Mutating a minibinder against translation initiation factor IF-3

The target is IF-3 from Mesoplasma florum, a bacterial protein that helps the small ribosomal subunit begin translation. The site addressed by the 94-residue helical binder combines loops with parts of helices and strands, and mixes charged, polar and hydrophobic side chains.

Target sequence: MDQRRNNSKPIKNQDPINAFIRAREVLIIGDNGEKLGPLKRNEAIQLAEEKGLDLMQVGQQPDGLAICKILDYGKFRYQQQKKNKEAKKNQVKVENKEIRLTVNIGQHDLVTKAKKAREFLEAGDRVKISLKFKGREIAYMDLGKETLDRFYKEIEDIAKIEKEAKLTSRFLDMYVVPKK

Starting binder sequence: SNEDLLELFKVLVEEYGVEDLAEYILNPSEEFLKEAVEIAREKGFSEEKVAKQESELKNVLKLVRIYFNSPAKKRRELERKLQVIFDILDKLEQ

In silico complex, binder last:
């Protein structure tokens, strides 16, 4: 039942701050590795509030203790967005694209999607080829692998397999990259 | 109302667990809202009750978006409006 956690995950835009932190106790770390705590979450929130700042969760220990920093979250987000823009400028312009298939995809549609994957690969992008099993289709693993093999045959002249097909939950995913 | 939210959150915790529900609230989306309404219907709430639950959840998600787009002083004020959600999550973690 809990395998559903890998489906439909929210797009993470925000870090847990203040009362959105779900741990009961926290450890506050400073920029130089200074440690304060463990403290109750609300005590740590009050410390941040007294400084006019936020308590932000940056990690969690296996026992549930949240690792937190005290900082201005608005400033942190601005600096992270600035760093992300710089990292994108410095990338070799390799993007990750996704092509989704079904087990029963017809040949015409498969060829259409292969043409799209070819465009991505010619642009230098990494392509995730994801086949979602619906309902009882998961019993047809061999047919799913056959569908992925048919798809790969359409692009094998310009692509190499980075990661072989692997089942995770209801998705059979394969990753390909351009041949060099 | 707070009661409508509590009843909705109980069934959402059964579906997602408290940690995942908190993450969905932290990162509001239309997809989550639609799924929450579907779960409420599956649990047998009346359409009238589902409509109230949807309205309350929409308001909460709107406040969360405002919260994260506000300066620190405004966030402190908004935490009082969001206190009902934090209280519900704390209660259901037990």
């Amino acid at each position: 039942m809990d395998q559903r956690r890998n489906n439909s995950k929210p797009i993470k835009n925000q870090d847990p701050i203040n009362a959105f932190i779900r741990a009961r106790e926290v450890l506050i770390i400073g920029d130089n590795g200074e440690k304060l705590g463990p403290l109750k979450r609300n005590e740590a929130i009050q410390l941040a509030e007294e400084k006019g700042l936020d308590l932000m969760q940056v990690g969690q220990q296996p026992d549930g203790l949240a690792i937190c920093k005290i900082l201005d979250y608005g400033k942190f987000r601005y600096q992270q967005q600035k760093k992300n823009k710089e990292a994108k400028k410095n990338q070799v312009k390799v993007e990750n694209k996704e092509i989704r298939l079904t087990v029963n995809i017809g040949q015409h549609d498969l060829v259409t999607k292969a043409k799209k994957a070819r465009e991505f690969l010619e642009a230098g992008d990494r392509v995730k080829i994801s086949l979602k099993f619906k309902g009882r289709e998961i019993a047809y693993m061999d047919l799913g692998k056959e569908t992925l093999d048919r798809f790969y045959k359409e692009i094998e002249d310009i692509a190499k397999i980075e990661k072989e097909a692997k089942l995770t939950s209801r998705f059979l995913d394969m990753y390909v990259v351009p041949k060099k | 109302s707070n009661e409508d939210l509590l009843e909705l959150f109980k069934v959402l915790v059964e579906e997602y667990g408290v940690e995942d529900l908190a993450e969905y609230i932290l990162n509001p989306s239309e997809e989550f809202l639609k799924e929450a309404v579907e779960i409420a219907r599956e649990k047998g709430f009346s359409e009238e009750k589902v409509a109230k639950q949807e309205s309350e959840l929409k308001n909460v998600l709107k406040l969360v978006r405002i919260y994260f787009n506000s300066p620190a002083k405004k966030r402190r004020e908004l935490e009082r409006k969001l206190q009902v959600i934090f209280d519900i999550l704390d209660k259901l973690e037990q």

Every structure and every verdict on binding here comes from a prediction of the interface, not from measurement. Each step is made on, and compared with, the parent sequence, meaning the best design so far. Mutations are always in the binder.

Step 1. What happens when E23H replaces a glutamate in helix 2 with histidine?

Result: The variant ranks worse and is set aside. Binder E23 lies against target K12 and forms a salt bridge with it, whereas the histidine meets target F171 in a shifted pose. Binder D20 gains salt bridges to target K132 and R170, but binder R76 loses its hydrogen bond to the backbone of target L53, among other losses. The cost could lie in this rearrangement as much as in the missing charge.

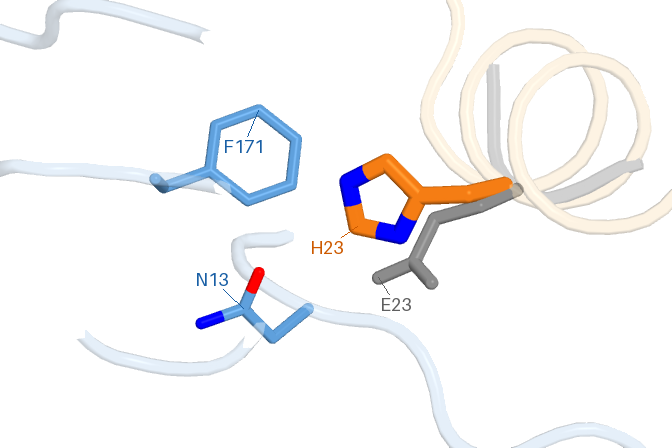
E23H near target N13 and F171, with the old binder laid onto the new pose; in close-ups the old side chain is gray, the new one orange and target residues blue. These views use one predicted model apiece and draw its polar contacts as dashes; the discussion ignores those that don't recur across predictions.

Step 2. How does the design fare with R75L, arginine to leucine in helix 5?

Result: It is strongly disfavored by the calculation, and the parent sequence stays. Binder R75 forms a salt bridge with target D54, and with leucine there the binder cannot be placed reliably. A short, neutral side chain cannot pair with aspartate, which suggests that this charge pair helps anchor the binder.

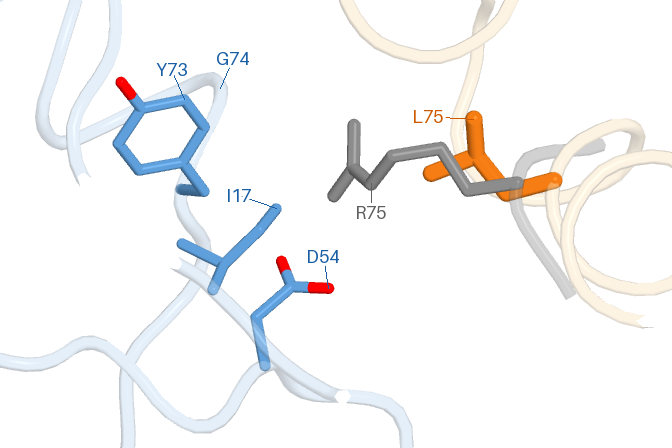
R75L laid onto the parent's pose, with target I17, D54, Y73 and G74.

Step 3. What does Y67T, tyrosine to threonine in helix 4, do?

Result: The design ranks far worse, so tyrosine is kept. Binder Y67 rests against target I17 and F20 and hydrogen-bonds to target N18. The variant yields no dependable model of the complex. Threonine also has a hydroxyl, but probably lacks the reach and broad surface to do both jobs.

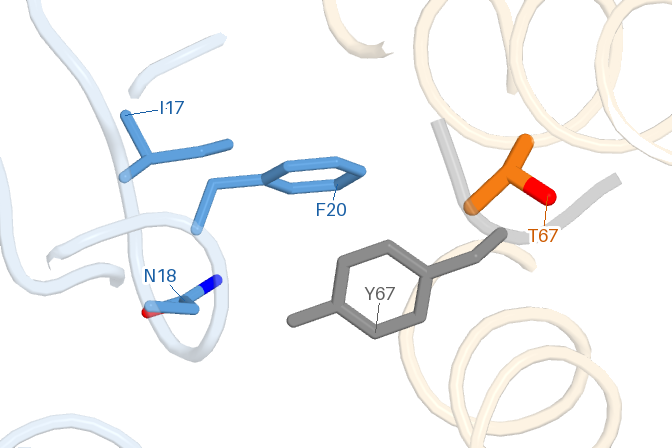
Y67T with target I17, N18 and F20.

Step 4. How does L26A+E35D+L82F+I88L, spread over helices 2, 3 and 5, compare?

Result: The calculation disfavors the set, and it is dropped. Binder L26 touches target Q14, D15, P16 and F20, while alanine reaches only F20. The other three positions make no consistent contact with the target before or after. The pose moves, and binder N27 and F68 lose interactions with target Q14. Reduced coverage of the target loop is a plausible cause, although L26A is not tested alone.

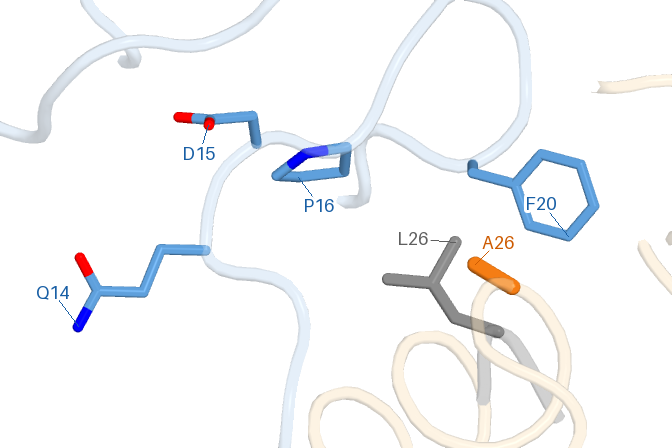
L26A with target Q14, D15, P16 and F20.

Step 5. What follows from Y67K, which puts lysine in helix 4?

Result: This variant ranks far worse and is discarded. No trustworthy pose remains to show what becomes of the tyrosine's contacts with target I17, N18 and F20. Lysine is long and can donate hydrogen bonds, but would bring a charge to a largely hydrophobic patch. Together with threonine, it suggests that a polar group is insufficient without the ring.

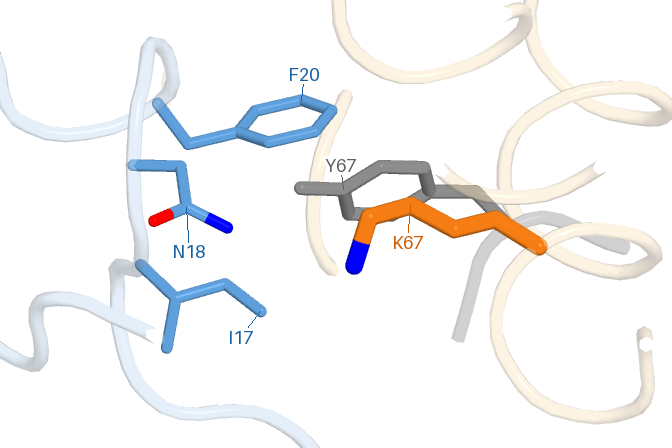
Y67K laid onto the parent's pose, with target I17, N18 and F20.

Step 6. Where does N27H, in the loop after helix 2, rank?

Result: It ranks worse, and asparagine stays. Binder N27 touches target P10 and hydrogen-bonds to the backbone of target N13 and Q14. Histidine lies along target P10, I11, K12 and Q14 but makes neither bond. Well-aimed bonding to the exposed backbone appears to matter more here than wider contact.

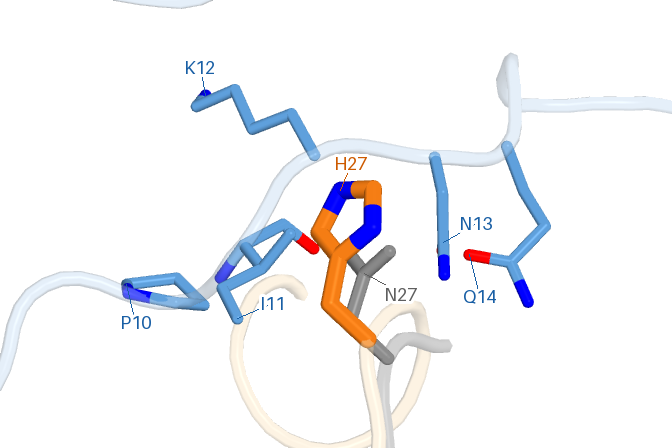
N27H with target P10, I11, K12, N13 and Q14.

Step 7. What is the effect of V64L+R75P+E79F+F86Y in helices 4 and 5?

Result: The combination is heavily disfavored and is not kept. In the parent sequence, binder V64 and F86 both meet target F20, and F86 also meets target A19. Binder R75 pairs with target D54, and binder E79 hydrogen-bonds to target N18. The variant has no reliable placement. Proline removes the charge and tends to break helices, so it is a reasonable suspect, but any of the four could contribute.

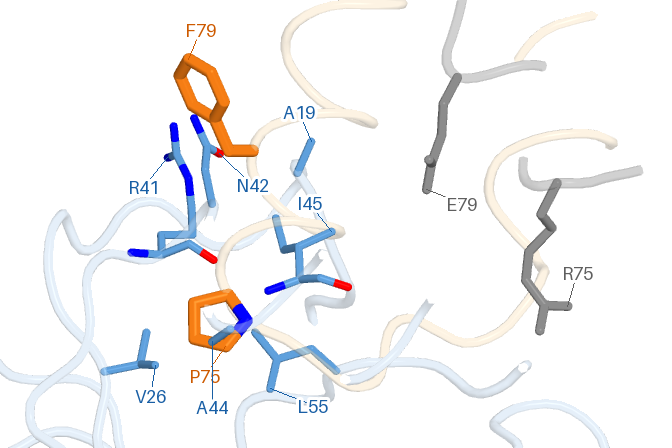
R75P and E79F laid onto the parent's pose, with target residues including A19, R41, I45 and L55.

Step 8. How does the calculation treat R76M, arginine to methionine in helix 5?

Result: The mutation is disfavored, leaving the parent sequence unchanged. Binder R76 leans on target E49, hydrogen-bonds to the backbone of target L53 and forms a salt bridge with target D54. Methionine preserves only the E49 contact, and binder E79 now sits close to that like-charged residue. This acidic patch seems to call for a positive hydrogen-bond donor.

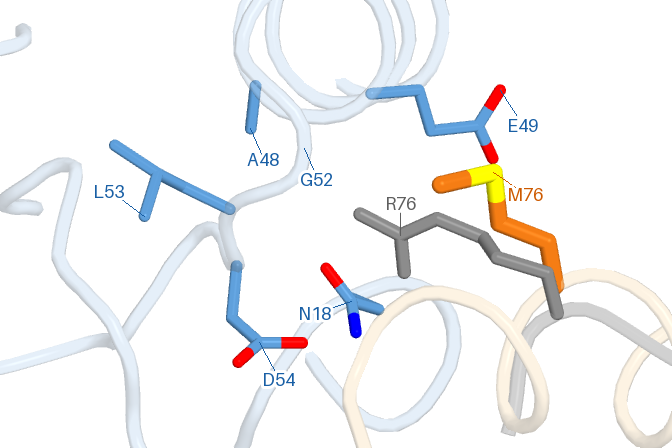
R76M with target N18, A48, E49, G52, L53 and D54.

Step 9. What comes of Y67L+R76M+E79Q+L89A in helices 4 and 5?

Result: The design ranks far worse and is abandoned. The original residues touch target I17, N18, F20, R22, E49, L53 and D54, and the variant's pose is too uncertain to interpret. R76M alone costs less, so the other mutations probably add to the damage. Losing binder Y67 fits the earlier results, though its share cannot be separated.

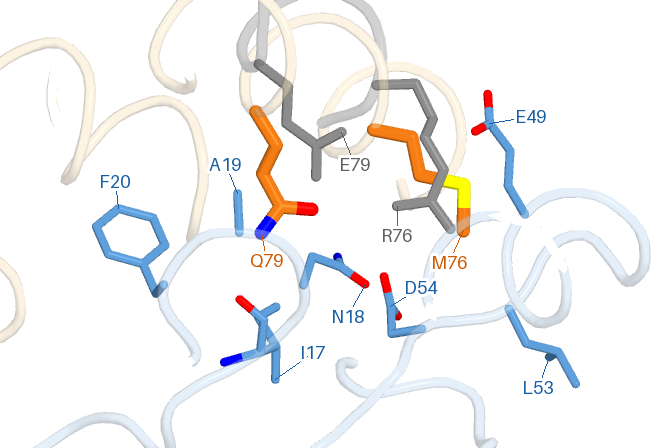
R76M and E79Q laid onto the parent's pose, with target residues including N18, E49, L53 and D54.

Step 10. What happens with A22E, alanine to glutamate in helix 2?

Result: It ranks worse, so alanine remains. Binder A22 touches target R22, and glutamate adds a salt bridge to that contact. However, the pose shifts: binder L89 leaves target R22, and salt bridges from binder D90 to target R41 and binder E23 to target K12 disappear. Target R22 already pairs with binder D90 and E93 in the parent sequence, so another acid may disturb more than it adds.

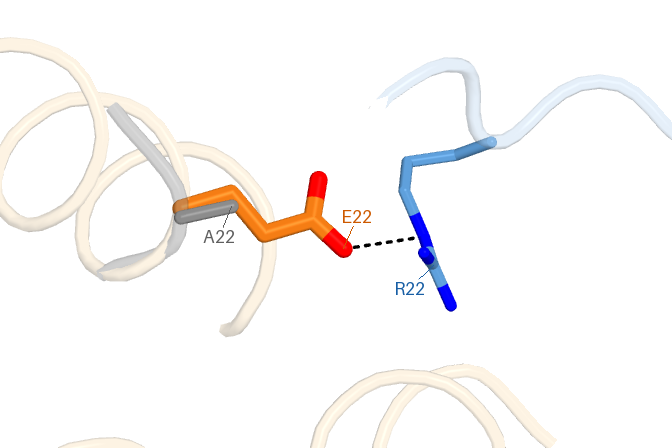
A22E with target R22, the old binder laid onto the new pose.

Step 11. How does E23Q, glutamate to glutamine in helix 2, fare?

Result: It ranks about the same, and the parent sequence is retained. The salt bridge to target K12 goes, and glutamine only grazes target P16. In the shifted pose, binder R76 gains a hydrogen bond to target N18. The K12 bridge thus looks dispensable, and charge loss alone is unlikely to explain the histidine result in step 1.

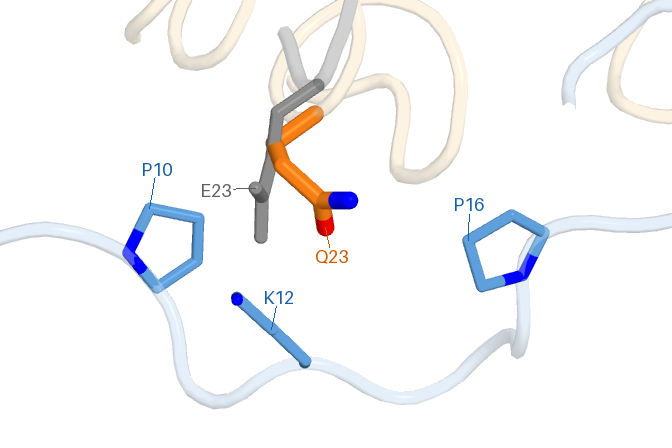
E23Q with target P10, K12 and P16.

Step 12. What does F68Q, phenylalanine to glutamine in helix 4, do?

Result: It is favored by the calculation, and the variant becomes the parent sequence. Binder F68 sits among target Q14, I17, F20 and Y73. Glutamine instead contacts target R77, with a backbone hydrogen bond. Elsewhere, binder D20 gains a salt bridge to target K12 and binder E19 meets target R22, while binder L26 and N27 lose some contacts with the target loop. A polar residue may suit this position, but these mixed changes do not clearly explain the gain.

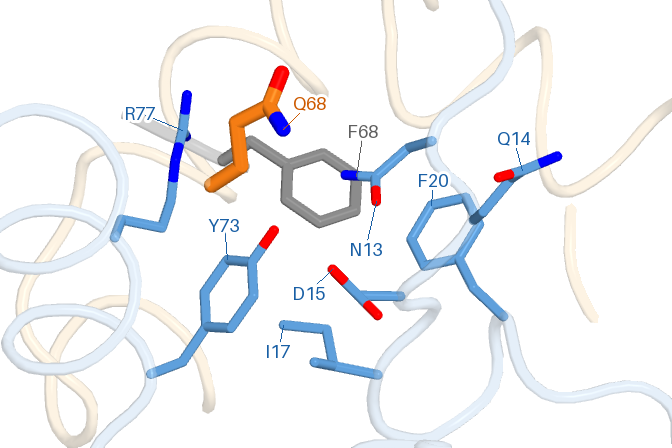
F68Q with target residues including Q14, I17, F20, Y73 and R77.

Step 13. Where does L8F+L26I+Q68Y+A72V, in helices 1, 2, 4 and 5, rank?

Result: It ranks better, and all four mutations enter the parent sequence. Binder Y68 exchanges glutamine's contact with target R77 for target Q14, I17, F20 and Y73. It also hydrogen-bonds to the backbone of target D15 and I17, which a phenylalanine side chain cannot do. Binder A72 only brushes target G52 and D54, whereas valine settles against target L53, D54 and D72. Binder I26 keeps leucine's contacts with target P16 and F20 but not N13, and binder position 8 has no consistent target contact either way.

As the pose shifts, binder N27 regains a hydrogen bond to the backbone of target Q14, binder R75 reaches target I17, and binder D20 and E23 leave target K12. Tyrosine's combined packing and bonding and valine's added bulk are plausible contributors, but neither is isolated.

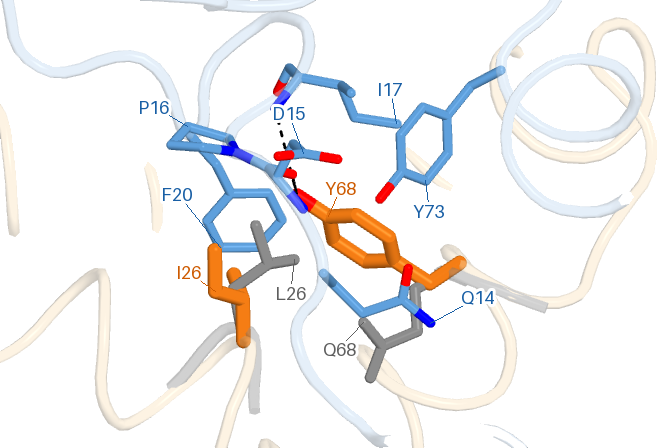
Q68Y and L26I with target Q14, D15, P16, I17, F20 and Y73, the old binder laid onto the new pose.

Step 14. What is the effect of E14D+G17Y+I26M+R75Y?

Result: The calculation strongly disfavors it, and the parent sequence stands. Binder E14 in helix 1 and G17 in the following loop have no regular target partners. Binder I26 touches target P16 and F20, and binder R75 engages target I17 and D54. The variant cannot be positioned with confidence. Losing the D54 salt bridge would echo step 2, although the other mutations may also matter.

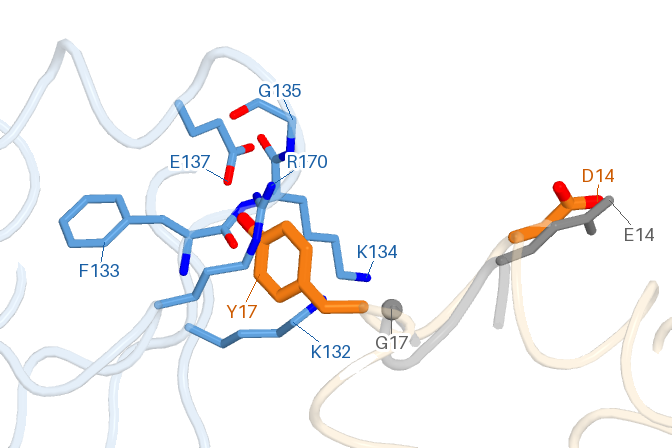
G17Y and E14D laid onto the parent's pose, with target K132, F133, K134, G135, E137 and R170.

Step 15. How does A22D+Y24Q+I26W+R75Y, in helices 2 and 5, compare?

Result: It ranks far worse and is not adopted. Binder Y24 has no stable target contact in the parent sequence, but the other mutations put an acid beside target R22, add a bulky ring near target P16 and F20, and remove the charge paired with target D54. Each could be costly, and without a credible pose the cause remains open.

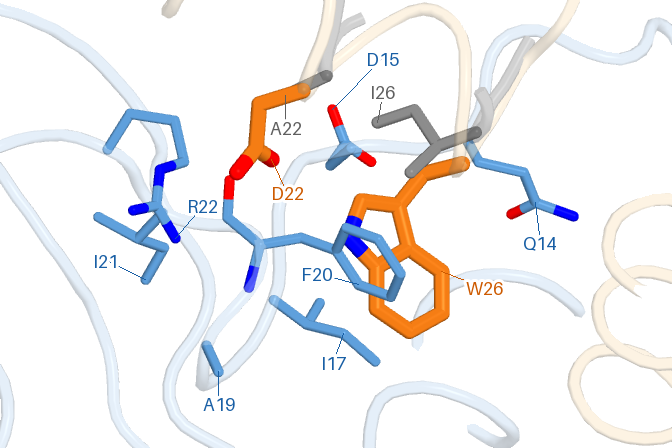
I26W and A22D laid onto the parent's pose, with target residues including Q14, I17, F20 and R22.

The best design overall comes from step 13. It carries L8F+L26I+F68Y+A72V relative to the start, ranks far better than that sequence, and has a confidently predicted interface.

Final binder sequence: SNEDLLEFFKVLVEEYGVEDLAEYIINPSEEFLKEAVEIAREKGFSEEKVAKQESELKNVLKLVRIYYNSPVKKRRELERKLQVIFDILDKLEQ

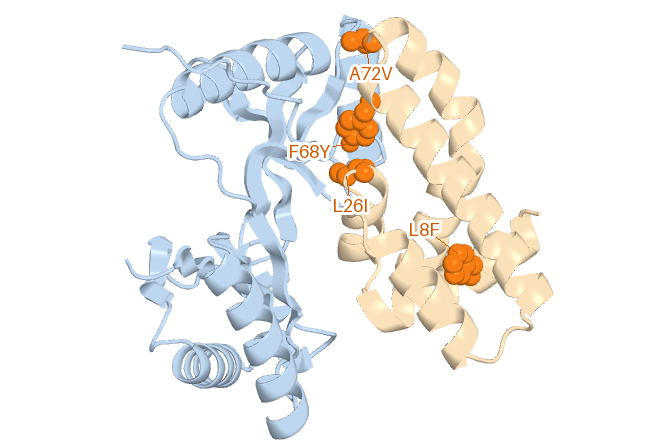
The whole final complex, with the target pale blue, the binder pale orange and side chains that differ from the start as orange spheres.

The predictions favor a binder that covers the hydrophobic loop residues around target I17 and F20 while hydrogen-bonding to their neighbors and backbone. Tyrosines at binder 67 and 68 do both. Binder I26, V64 and F86 add nonpolar contact with target F20, and asparagine at binder 27 bonds to the loop backbone.

Around target E49 and D54, the predictions favor arginines at binder 75 and 76, accompanied in the best design by valine at 72. Binder D90 and E93 supply acids for target R22, with D90 also reaching target R41, while binder A22 and L89 give target R22 nonpolar neighbors.

The changes to avoid, by these calculations, are above all replacing binder Y67 or R75, since every variant lacking either loses a reliable pose. Methionine at binder 76, histidine at 23 or 27 and glutamate at 22 are also disfavored, the last despite making a new salt bridge.